# A nanobody against a bacterial PqqD family protein

A glutamate on one strand of the target, a bacterial PqqD family protein, accepts hydrogen bonds from two serines of the starting nanobody. Nearby, the nanobody's CDR3 loop pairs with a target strand and rests a tryptophan against the neighbouring helices. All the structures and binding outcomes here come from computation, with no experimental measurement behind them.

Target sequence: MTRPRYVARSTAIAARALGEETMVMSATNSMLFTLDEIASVIWESADGVTPLEQIVADKICTQYDVTLDVALQDAEALVKGLAEHGILLLSDEPLAFSGRSHKETP

Starting nanobody: DVQLVESGGGLVQAGGSLRVSCAASGRTLSNFVMGWFRQAPGKEREFVAAILWRSGSAYYADSVKGRFTISRDSAKNTVYLQMNSLKPEDTAVYYCAAIEMINGWAELSDGSFDYWGQGTQVTVSS

This is the structural model for those sequences.
Amino acid sequence: MTRPRYVARSTAIAARALGEETMVMSATNSMLFTLDEIASVIWESADGVTPLEQIVADKICTQYDVTLDVALQDAEALVKGLAEHGILLLSDEPLAFSGRSHKETP
Amino acid sequence: DVQLVESGGGLVQAGGSLRVSCAASGRTLSNFVMGWFRQAPGKEREFVAAILWRSGSAYYADSVKGRFTISRDSAKNTVYLQMNSLKPEDTAVYYCAAIEMINGWAELSDGSFDYWGQGTQVTVSS
């Protein structure tokens, strides 16, 4: 995947905010990751259905003095790295969550 | 390009306290995670504690929570590990380590840290 469109937090993790930063633990192998302030904003916005470009435009470029092109390139590198470690999920299409496949929950 | 020098190791009795220090030089640390690892004889090197330089946020292995405190002194470019209520199983060579946060994150594992000190021996006697 060269340019992911959607990102979601993995369900196999535990996360805790520490001020403006985030600690993430993989439940699978107990590895610990620390995310800085900007990475934490993207992490908190990763709902699987908002395009990454929209997250960056709405949450990063509005709060920080950075162009969309630069911020998106940085965000893509960030999310690819975290996905390689199994703490984010990336997709070219919206990621399904429980109950979103056009059928009613029983 | 980051040099790390540990000091302060030694022999201490169980229940005692010891502080080890790690002096850093070569680069500005503002975007770094600094950490302590330890290796007991015949065991793999394991994570002990880490601190984000900019914020001072600290992380600990479960085995040391409540007993060990990591801190930093920005003016001295130095990281400390205060070790209280020491147990014989804390006996190890303690290594200072550093990693620059690239793309806004870092993994807190042995294989992820790029810069390492030579280590300082801590021995806890019964």

Residues are numbered sequentially along each chain, without an antibody numbering scheme. Every mutation is in the nanobody, and each mutant is made from, and compared with, the best design so far.

## The CDR3 strand and its flanks

What is the expected affinity change for S to V at position 109, where the CDR3 serine only grazes target M31? A decrease. The valine makes no steady contact with the target. It may be that a branched, nonpolar side chain suits this stretch of the loop less well than a small polar one. S109 stays.

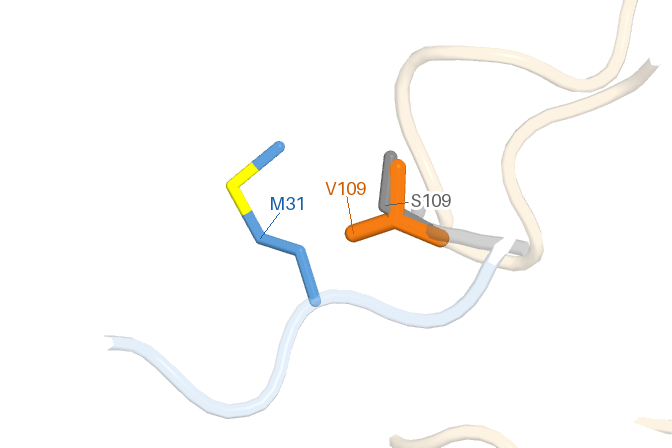
S to V at position 109 beside target M31, with the old side chain gray, the new one orange and target residues blue. These views use one predicted model apiece and draw its polar contacts as dashes; the discussion ignores those that don't recur across predictions.

CDR3 residue M101 lies against target T34 and D36. Would M to S at position 101 disrupt binding? Yes, binding is predicted to weaken. The serine has no lasting target contact, and nanobody Y59 also loses its hydrogen bond to target T34. Methionine's length probably lets it fill a space that serine cannot, so M101 is kept.

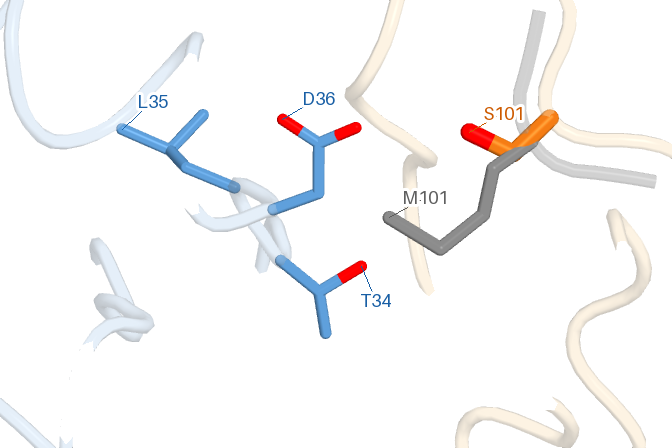
M to S at position 101, with target T34, L35 and D36.

In CDR3, G104 and L108 form backbone hydrogen bonds with target D36 and L32 respectively, and L108 also packs against L32. E107 touches target M31 and F33 and hydrogen-bonds to H85. Does binding get worse or better with G to M at position 104, E to I at position 107 and L to E at position 108? Much worse, most likely. The mutant has no reliable modelled pose and is dropped. Putting a charge against target L32 is one plausible cost, but the three mutations cannot be judged separately.

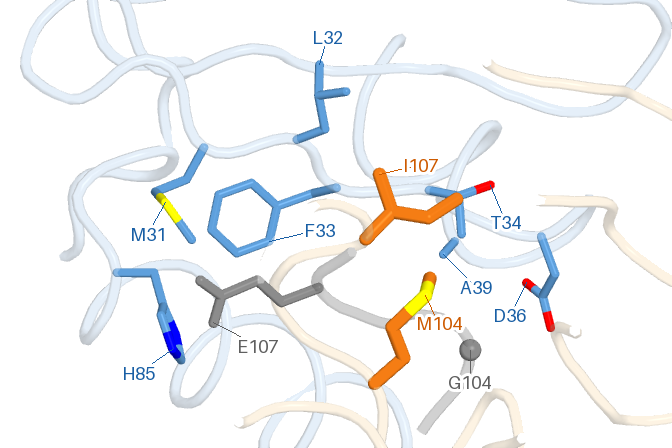
G to M at position 104 and E to I at position 107, laid onto the earlier pose near target F33, D36 and H85.

N103 of CDR3 rests on target A77 and L78. How is affinity expected to change with N to I at position 103? It falls. Isoleucine touches the same two residues, so the contacts do not explain the loss. The loop may prefer asparagine, which readily adopts turn conformations, and N103 remains.

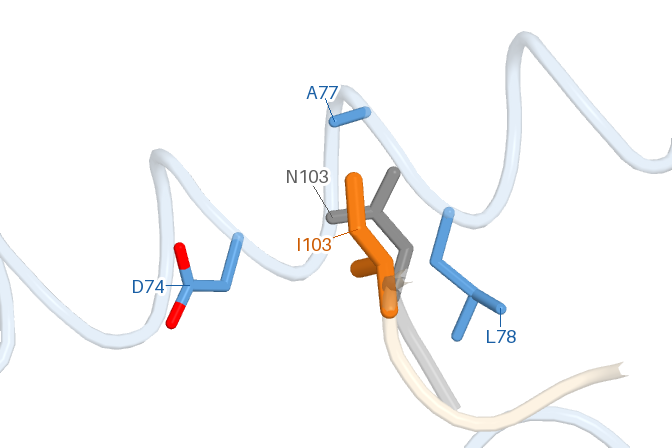
N to I at position 103, with target D74, A77 and L78.

Would A to Y at position 106, where the CDR3 backbone hydrogen-bonds to target T34, disrupt binding? Yes, severely, according to the prediction. No dependable pose emerges. A likely reason is that the paired strands leave too little room for an aromatic ring. The alanine is retained.

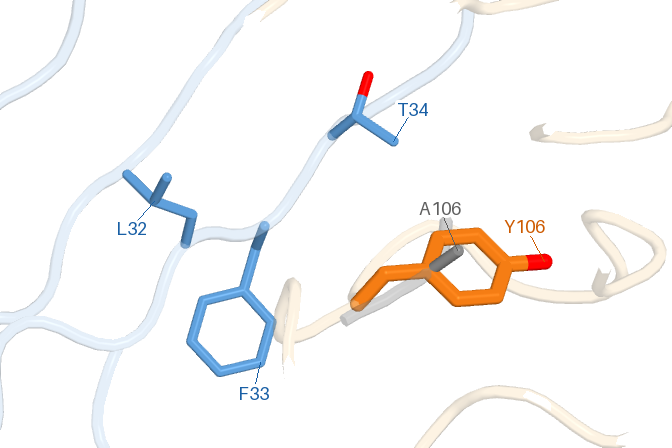
A to Y at position 106, laid onto the earlier pose beside target L32, F33 and T34.

Nanobody S109 still makes only glancing contact with target M31. Is binding worse or better with S to L at position 109? Far worse, most likely. The leucine does pack against M31, so an added contact is no guarantee of a better design. Both larger nonpolar replacements fare worse than serine, perhaps because they disturb the loop's shape. The starting nanobody remains the best design so far.

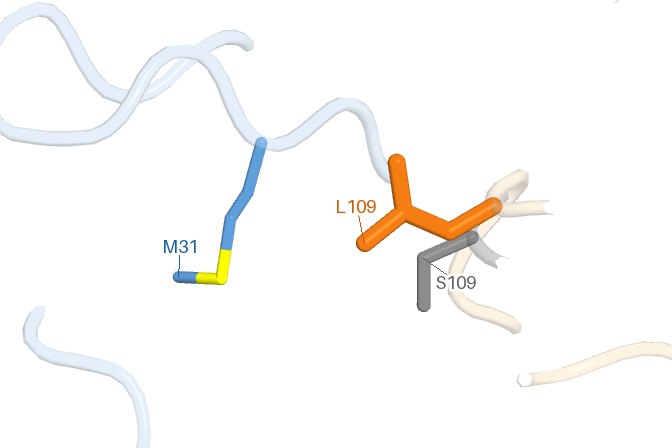
S to L at position 109, beside target M31.

## Across the three CDR loops

Y59 in CDR2 covers target L18, M23 and T34 and hydrogen-bonds to T34. In CDR3, G104 pairs with the backbone of target D36, while E107 contacts target M31, F33 and H85. What affinity change is expected from Y to T at position 59, G to N at position 104 and E to A at position 107? An increase, and all three mutations are carried forward.

N104 keeps the backbone bond, adds another hydrogen bond to target D36, and packs against D36, I38, A39 and L78. T59 merely brushes target L18, M23 and L32, and A107 retains only the contact with F33. The asparagine's new contacts are a plausible source of the gain, although this mutant does not isolate them.

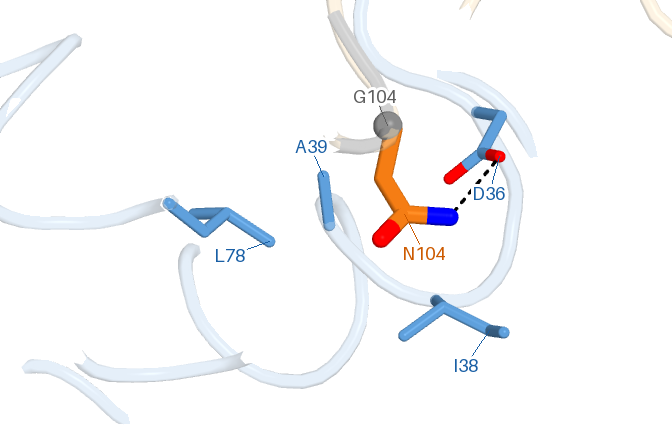
G to N at position 104, with target D36, I38, A39 and L78.

N31 in CDR1 has no steady contact with the target. Would N to S at position 31 disrupt binding? No, predicted binding looks undisturbed. Serine makes no steady contact either, which probably explains why the exchange matters so little. With nothing gained, N31 stays.

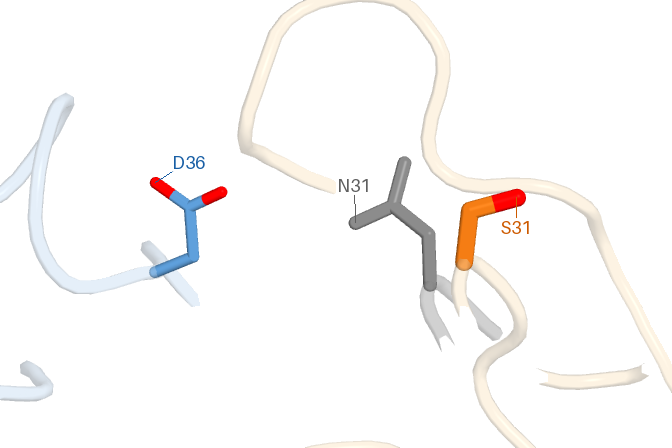
N to S at position 31, with target D36.

In the best design so far, nanobody N103 only just reaches target L78. Does N to L at position 103 make binding worse or better? Much worse, most likely, and the mutant cannot be placed on the target with confidence. Together with the isoleucine result, this suggests that asparagine serves the loop's conformation in a way these nonpolar residues do not. N103 is kept.

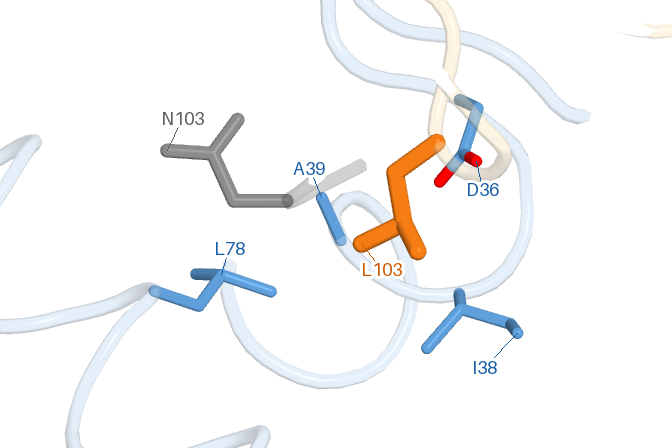
N to L at position 103, laid onto the earlier pose near target D36, I38, A39 and L78.

## Around target E21 and D36

L52 in CDR2 packs against target E21 and T34. What is the expected affinity change for L to R at position 52? An increase. Arginine still lies against E21 and now forms a salt bridge with it. Its flat, positively charged guanidinium group probably suits that carboxylate better than a purely nonpolar neighbour does. This mutant becomes the best design so far.

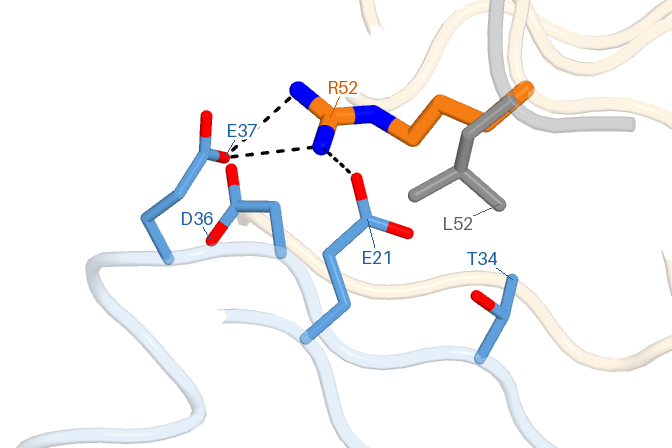
L to R at position 52, with target E21, T34, D36 and E37.

Nanobody R52 and S55 now engage target E21, through a salt bridge and a hydrogen bond, while N104 bonds to target D36 and touches I38 and L78. Would R to K at position 52, S to H at position 55 and N to P at position 104 disrupt binding? Yes, the predicted loss is large, and no trustworthy pose is found. Proline lacks a backbone NH and could upset the pairing with D36, but the other mutations may share the blame. None is carried forward.

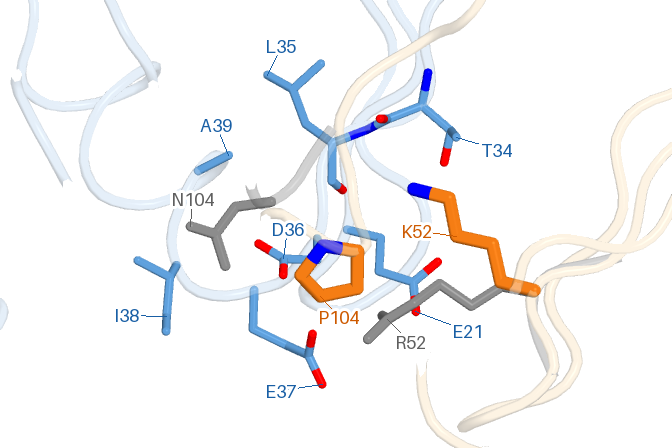
N to P at position 104 and R to K at position 52, laid onto the earlier pose near target E21, D36 and I38.

Next to nanobody N104 and its bonds to target D36, W105 sits in a pocket formed by target F33, L35, L78, G81, L82 and H85. Nanobody S109 now packs against target M31. Is binding worse or better with N to D at position 104, W to R at position 105 and S to L at position 109? Far worse, most likely, with no credible pose. A charge in that largely nonpolar pocket is probably costly, and L109 has already fared badly alone. The shares cannot be separated, and the mutant is set aside.

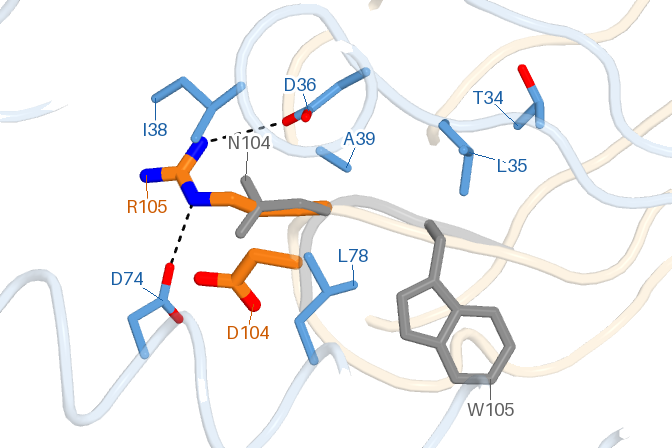
W to R at position 105 and N to D at position 104, with target L35, D36, I38 and L78.

How is affinity expected to change with only R to K at position 52, where the arginine forms its salt bridge with target E21? It decreases. Lysine keeps the bridge, packs against target T34, and adds hydrogen bonds to T34 and the backbone of L35, so the contacts do not account for the drop. Arginine's broader charged group may fit E21 better, and R52 stays.

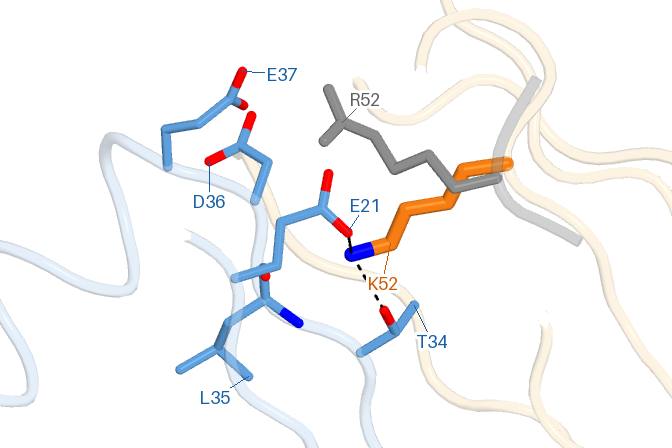
R to K at position 52, with target E21, T34, L35, D36 and E37.

## The helical pocket and the strand face

Would Y in place of W at position 105, in the pocket lined by target F33, L35, L78, G81, L82 and H85, disrupt binding? No, predicted binding is about the same. Tyrosine touches all the same residues. Elsewhere, nanobody R54 gains a salt bridge with target E37, and N104 loses contact with target L78. The pocket appears to accept either aromatic ring, and W105 is retained.

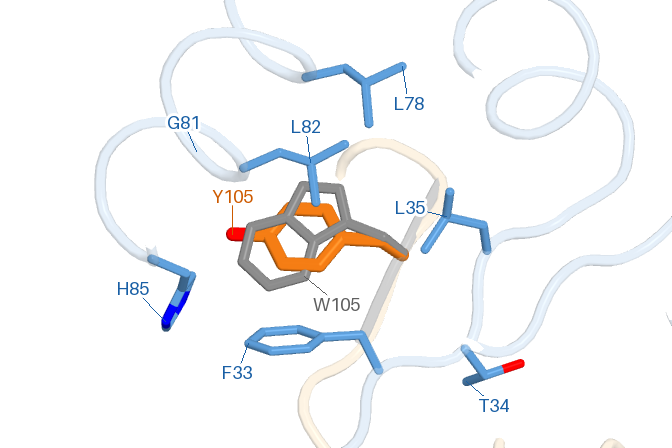
W to Y at position 105, among target F33, L35, L78, G81, L82 and H85.

Nanobody N104 hydrogen-bonds to target D36 and packs against D36, I38 and L78. Does binding get worse or better with N to K at position 104? Much worse, most likely. Lysine keeps the backbone bond and some packing on D36, but loses the second hydrogen bond and the contacts with I38 and L78. No salt bridge forms despite the opposite charges. A compact side chain seems to fit here better, so N104 remains.

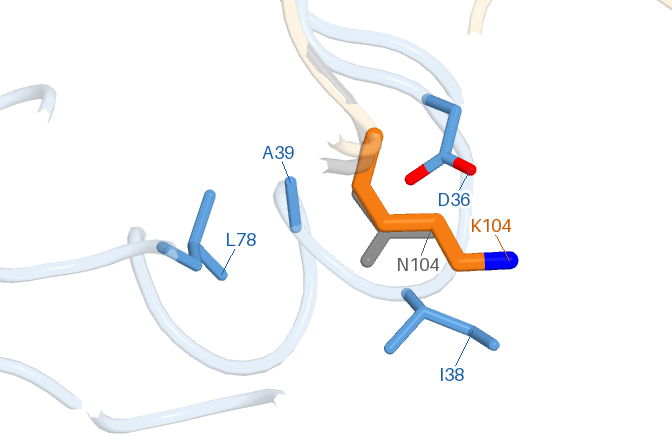
N to K at position 104, with target D36, I38, A39 and L78.

In CDR2, T59 now rests on target M23 alone. What is the expected affinity change for T to Y at position 59? An increase, and the mutation is kept. The restored tyrosine spans target L18, M23 and T34 and hydrogen-bonds to both E21 and T34, while nanobody R54 gains a salt bridge with target E37. The ring probably covers nonpolar surface beyond threonine's reach. This suggests that the earlier triple mutant improved despite losing its tyrosine.

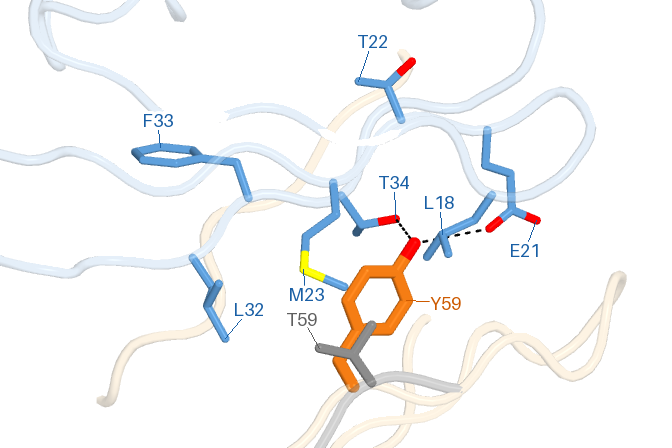
T to Y at position 59, with target L18, E21, M23 and T34.

Would N to D at position 104, where asparagine bonds to target D36 and packs against I38 and L78, disrupt binding? No, predicted binding looks essentially unchanged. Aspartate keeps the backbone bond and the packing, although it loses the extra hydrogen bond and brings a like charge close to D36. Set beside the lysine result, this suggests that shape matters more than charge here. N104 is kept.

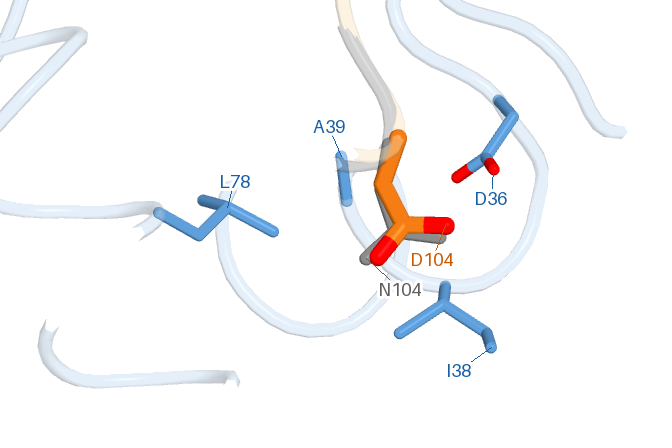
N to D at position 104, with target D36, I38, A39 and L78.

## What the target wants from a binder

The best design overall is the mutant with Y59 restored. It differs from the start by L to R at position 52, G to N at position 104 and E to A at position 107, and its predicted binding is far better, with a confidently modelled interface.

Final nanobody: DVQLVESGGGLVQAGGSLRVSCAASGRTLSNFVMGWFRQAPGKEREFVAAIRWRSGSAYYADSVKGRFTISRDSAKNTVYLQMNSLKPEDTAVYYCAAIEMINNWAALSDGSFDYWGQGTQVTVSS

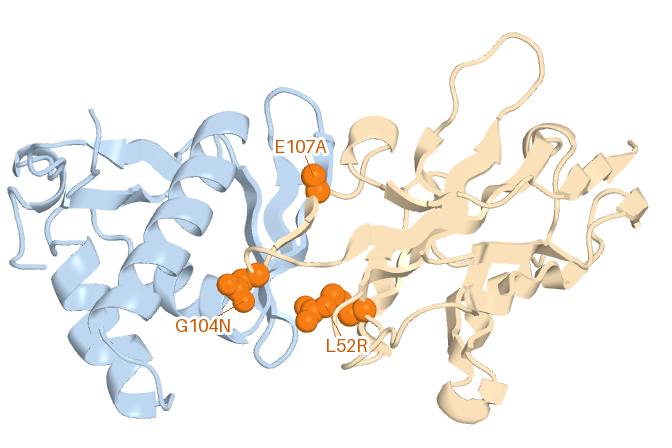
The final complex, with the target pale blue, the nanobody pale orange and the side chains that differ from the start as orange spheres.

The predictions favor a CDR3 that pairs with the target strand, with nanobody positions 104, 106 and 108 bonding to the backbone of target D36, T34 and L32. Along that loop, they favor methionine at 101, asparagine at 103, a compact asparagine or aspartate at 104, and tryptophan or tyrosine at 105 for the pocket. Small residues suit positions 106 and 109. A107 and L108 lie against target F33 and L32, though neither is tested alone.

In CDR2, the predictions favor arginine at 52 to pair with target E21, and tyrosine at 59 to cover target L18, M23 and T34. In the final model, nanobody S55 and S57 also bond to E21, R54 reaches target E37, and framework F47 packs against target L32.

The predictions argue against shortening M101 or Y59, using lysine at 52 or 104, placing a bulky ring at 106, and putting branched nonpolar residues at 103 or 109, even where they touch the target.